A glutamine is the landmark of this site, a polar side chain set among leucines and valines on a helix. It belongs to our target, a DUF6438 domain-containing protein from Gammaproteobacteria.

Target sequence: MVCSNNSRLWDKFSAALQFSRAAGVILTNHHRRPIIKKVIYLVVLTLLFGCSDTEQWQPQIERMVADSPTKAQVVSFSRGACYGTCPVYDFYIFPDDNFVFIGRAHVDKIGAYRGTLEAGTFQSLINLVDNNNFLKLSRIGYFGKSNSESATFKCGSYETDHPTVSIGVQLQEMELTVAHNLGCSDFPDEQVLLKMFATFEQVVVLNSKGLI

Our starting nanobody: EVQLQASGGGLVQAGGSLRLSCAASGRTDSISTMAWFRQAPGKEREFVTAINLFIGSTSYTDSVKGRFTISRDNAKNTVYLEMNSLKPEDTAVYYCATVDARRSWNPYNPSDVAYWGQGTQVTVSS

Numbering runs sequentially along each chain, without an antibody scheme. Every structure and outcome here is computed, with predicted interfaces standing in for measurements.

That glutamine is the target's Q202, and the binder's T33 hydrogen-bonds to it. CDR2 lies along target residues K195, T199 and L206, while CDR3 reaches from E190 to I212. Mutations are always in the binder, and each mutant is built on the incumbent, our best design so far.

## Mutant 1

D29R, I55D and Y108K appear to impair predicted binding severely. The model cannot place this mutant reliably. Originally, I55 rests on the target's T199 and Y108 covers V205 and L206, so putting charges there may spoil nonpolar contacts. D29, in CDR1, only grazes the target.

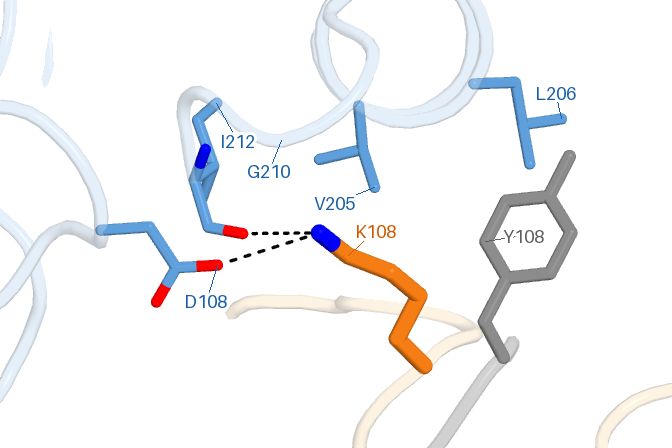
Y108K near target residues V205 and L206, with the old side chain gray, the new orange and the target's residues blue. Dashes in these pictures mark polar contacts in a single prediction; a bond that most other predictions lack is treated as absent in the text.

## Mutant 2

Applied to the incumbent, N52G and Y108V disfavor binding in the model, and the pose becomes uncertain. Both shrink a side chain that touches the target, N52 at T199 and Y108 at V205 and L206. Lost packing is a plausible cause.

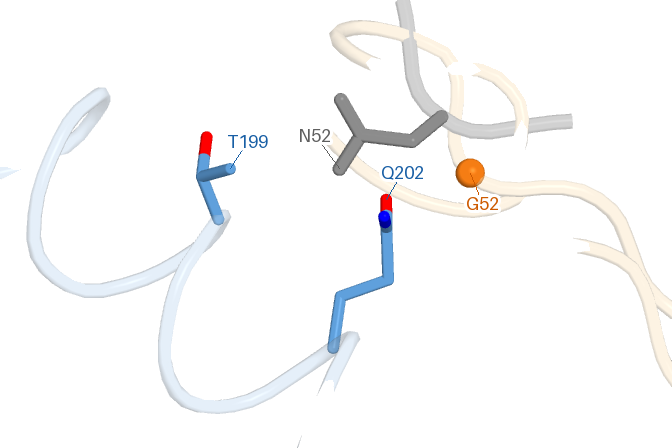
N52G beside the target's T199 and Q202.

## Mutant 3

The computed verdict on F54W, I55H and P107N is greatly reduced binding. No dependable pose emerges. In the incumbent, these positions lean on the target's K195, T199 and Q202, respectively. Replacing proline may also loosen CDR3, but we cannot separate the effects.

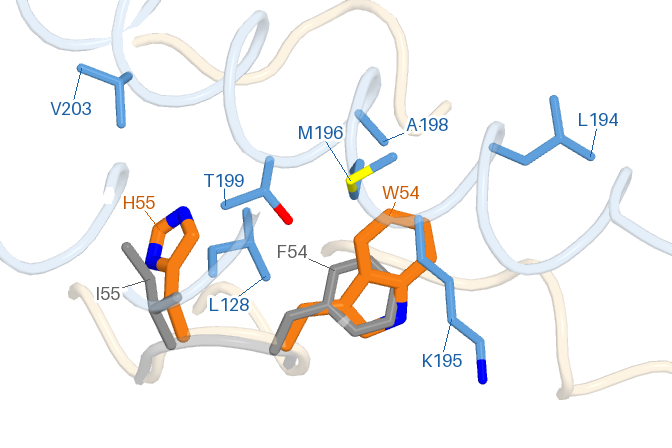
F54W and I55H overlaid on the earlier pose, near target residues K195 and T199.

## Mutant 4

Take T33V, F54L and I55V: the predicted effect is strongly unfavorable, with no trustworthy placement. Valine resembles threonine in shape but lacks the hydroxyl for bonding to the target's Q202. The other mutations trim the side chains that meet K195 and T199.

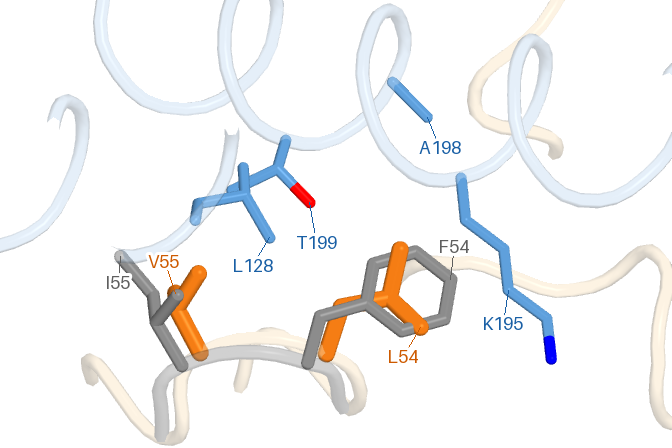
I55V and F54L on the earlier pose, facing the target's L128, K195 and T199.

## Mutant 5

D29M and Y108P likely make a much looser binder, by our prediction. The pose is unresolved. D29 only brushes the target's Q191 and K195, so we might suspect the loss of the tyrosine ring over V205 and L206. Our starting design remains the incumbent.

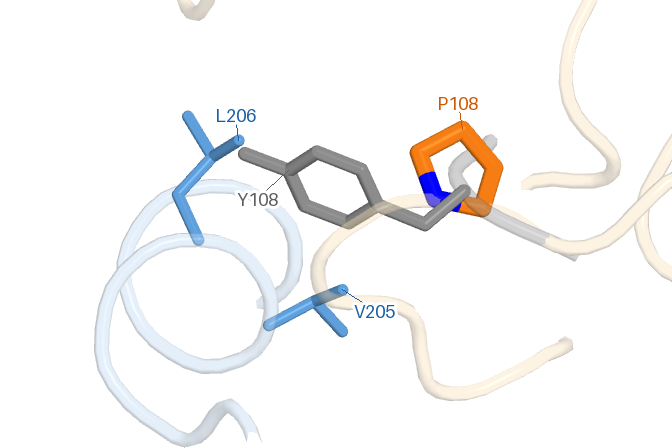
Y108P superposed on the earlier pose, by target residues V205 and L206.

## Mutant 6

Our model estimates that A101I and N106K boost binding. In CDR3, alanine touches the target's L194, while isoleucine also reaches K195, plausibly filling nonpolar space. K106 has less contact with V205 than asparagine did. Elsewhere, hydrogen bonds form from D29's backbone to the target's Q191 and from S104 to E201, although Y108 leaves L206. We carry both mutations forward.

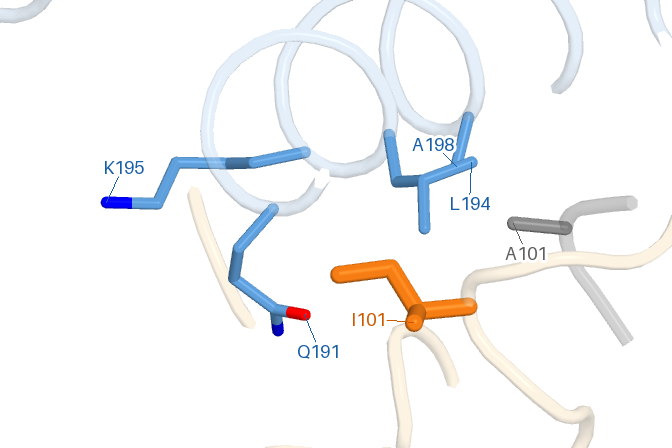
A101I among the target's Q191, L194, K195 and A198.

## Mutant 7

D29L, F54E and I101Y appear to have essentially no effect on predicted binding. The pose shifts. Y101 trades the target's L194 and K195 for L182, F197, A198 and E201, hydrogen-bonding to R79 and E201. E54 keeps K195 and adds T199, but the bonds from position 29 to Q191 and S104 to E201 disappear. Gains may offset losses, and the incumbent stays.

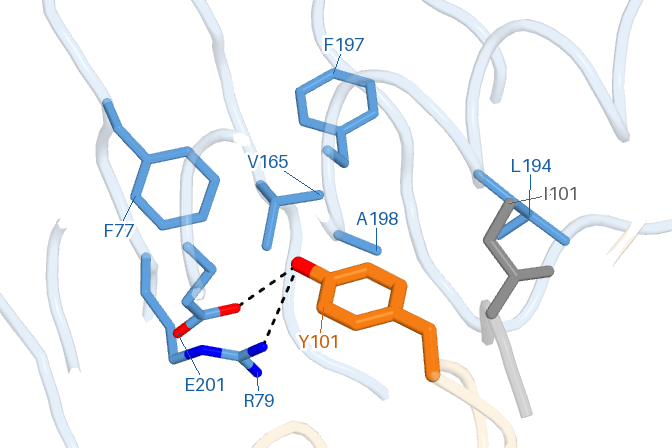
I101Y near target residues R79, F197 and E201, with the old binder laid onto the new pose.

## Mutant 8

Applied to the incumbent, I55H and S57N strongly disfavor modelled binding, leaving no credible pose. I55 now nestles against the target's S124, L125 and T199, whereas S57 has no lasting contact. A flat, polar histidine may fit that nook poorly.

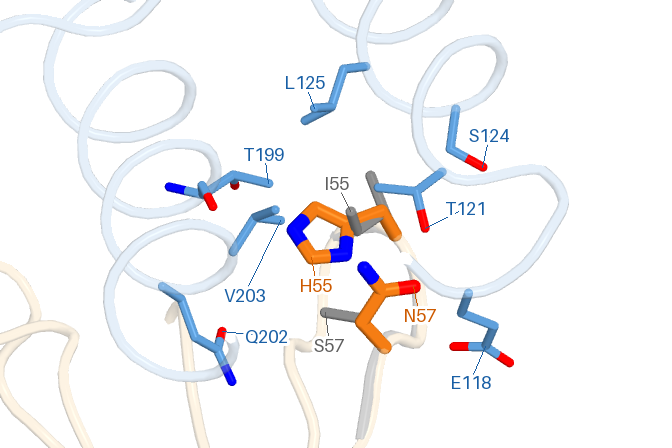
I55H and S57N on the earlier pose, near the target's S124, L125 and T199.

## Mutant 9

The predicted verdict on N52W and R102W is sharply reduced binding. The model finds no convincing arrangement. N52 skims the target's T199 and Q202, and R102 lies along L194. Tryptophans may simply be too bulky here.

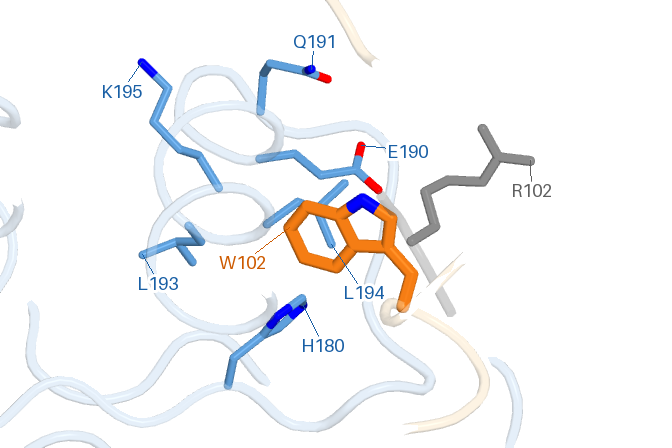
R102W overlaid on the earlier pose, beside target residues E190 and L194.

## Mutant 10

For N52S, S59D and R102H, the computed effect is highly unfavorable, and the placement is unreliable. Serine shortens the side chain near the target's Q202, aspartate brings charge to where S59 meets L206, and histidine lacks arginine's reach along L194. Any of these could contribute.

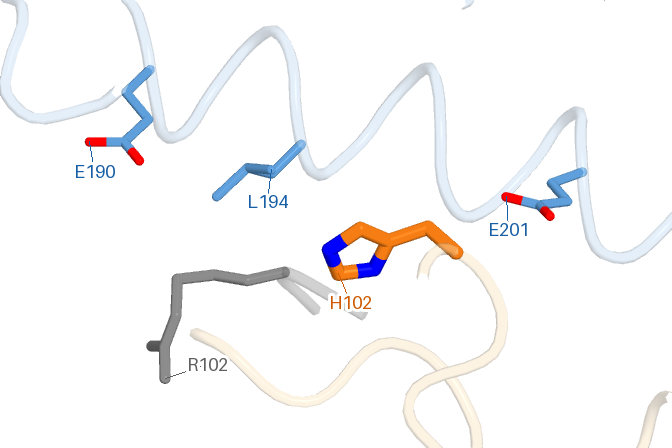
R102H on the earlier pose, with the target's E190, L194 and E201.

## Mutant 11

N52T is predicted to make a much tighter binder. Its own contacts hardly explain this: asparagine grazes the target's T199 and Q202, and threonine grazes Q202 and L206. Elsewhere, S104 gains a hydrogen bond to the target's R79, W105's backbone bonds to Q202, and P107 settles against Q202. Perhaps the branched threonine helps seat the neighboring loops. This becomes the incumbent.

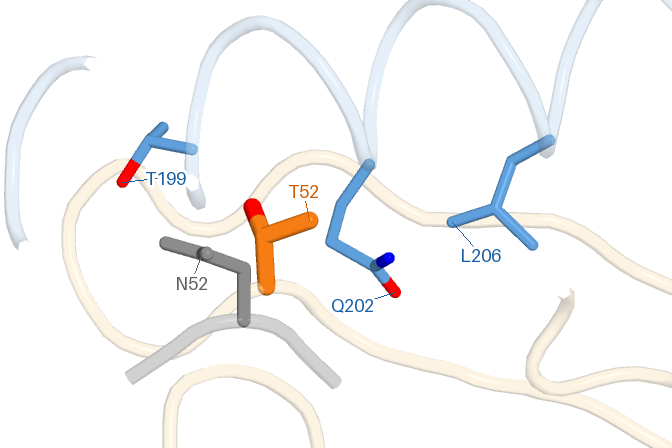
N52T beside target residues T199, Q202 and L206.

## Mutant 12

Our model estimates that D29Y and W105H greatly diminish binding. The binder shifts. Y29 hydrogen-bonds to the target's E190, and H105 touches P87, E201, V205 and I212. But the backbone bonds from 29 to Q191 and 105 to Q202 give way, and T33 loses Q202 altogether. The new contacts seem a poor exchange for those anchors.

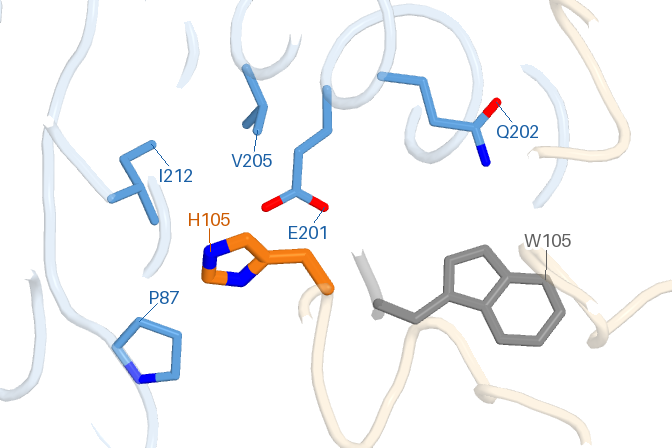
W105H among the target's P87, E201, Q202, V205 and I212.

## Mutant 13

S32V, S57G and V99Q appear to improve predicted binding. In CDR1, serine only skims the target's A198, while valine sits against it, a natural nonpolar pairing. G57 and Q99 touch the target even less than their predecessors. W105 regains packing with Q202, and S104 loses its bond to R79. Valine is the tempting explanation, though it is not tested alone. We keep all three.

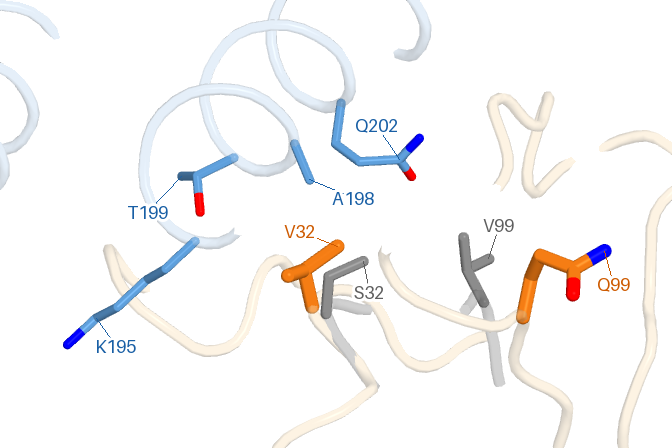
S32V and V99Q near target residues A198 and Q202.

## Mutant 14

Applied to the incumbent, T58K, S59D and I101L heavily disfavor computed binding. The pose moves. D59 exchanges the target's L206 for a salt bridge with K209, position 58 loses its backbone bond to E118, and L101 keeps L194 but misses A198. I55 also slips off L128. The salt bridge apparently cannot compensate.

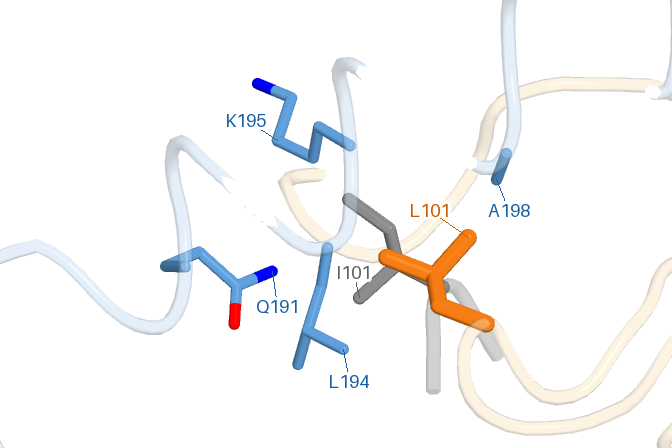
I101L facing the target's L194, K195 and A198.

## Mutant 15

The model's verdict on I101K and P107H is much reduced binding, without a reliable pose. Lysine puts charge where isoleucine covers the target's L194 and A198. Histidine replaces the compact proline against Q202 and L206. Either could disturb the fit of CDR3.

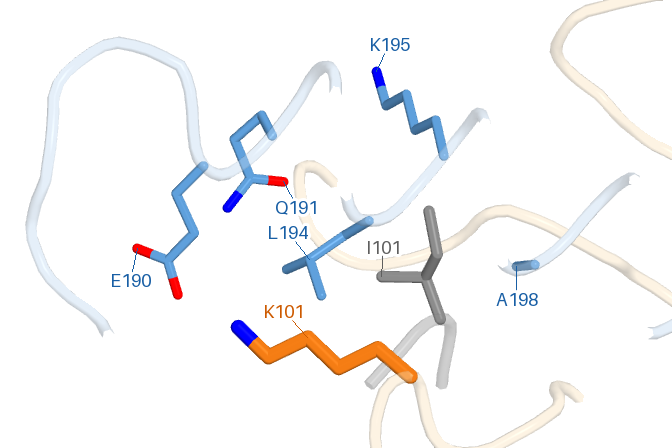
I101K near target residues L194, K195 and A198.

## Mutant 16

With V32T and F54L, the predicted effect is strongly unfavorable. T32 still meets the target's A198, and L54 keeps K195 while adding T199, so local contacts explain little. Farther away, D29 loses its backbone bond to Q191 and P107 leaves Q202, suggesting a subtly altered fit.

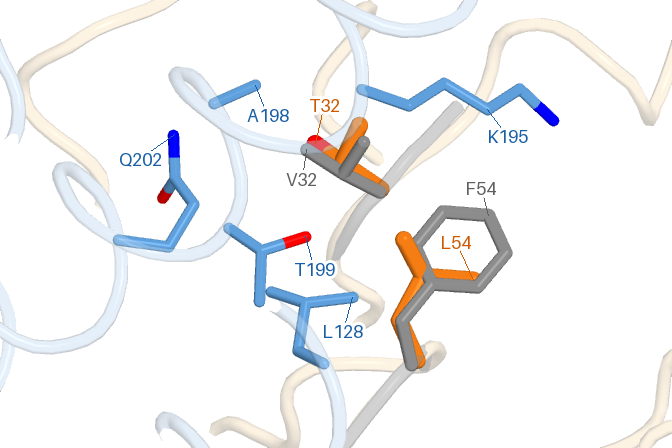
V32T and F54L beside the target's K195, A198 and T199.

## What this target wants

The best design is mutant 13, carrying S32V, N52T, S57G, V99Q, A101I and N106K. Its interface is confidently modelled, and its predicted binding is far better than the start's.

Final sequence: EVQLQASGGGLVQAGGSLRLSCAASGRTDSIVTMAWFRQAPGKEREFVTAITLFIGGTSYTDSVKGRFTISRDNAKNTVYLEMNSLKPEDTAVYYCATQDIRRSWKPYNPSDVAYWGQGTQVTVSS

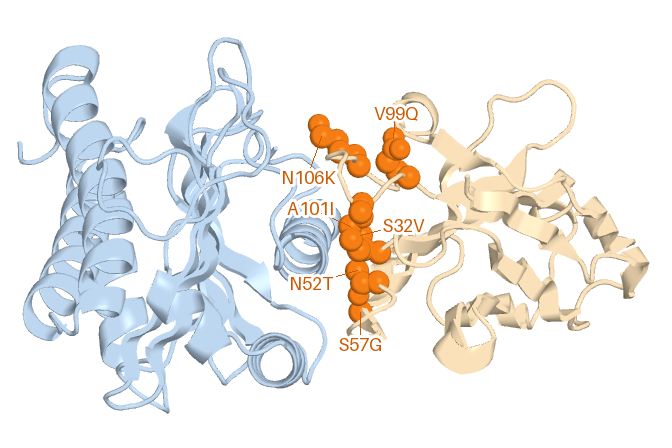
The final complex, target pale blue and binder pale orange, with side chains that differ from the start as orange spheres.

The predictions favor a binder organized around the target's Q202, with T33's hydroxyl and W105's backbone bonding to it and P107 alongside. They favor threonine at 52, the only mutation tested alone.

Around that center, they favor nonpolar side chains: V32 on the target's A198, I101 on L194 and A198, F54 on K195, I55 against L125, L128 and T199, and Y108 on V205. Polar contacts complete the interface, with R102 pairing with the target's E190, S104 bonding to E201, K106 bonding to the backbone of I212, and the backbones of D29 and T58 holding Q191 and E118.

Combined mutations make individual blame uncertain, but the predictions argue against replacing I55, R102, P107 or Y108, placing aspartate at 59, or gaining peripheral contacts at the expense of Q202.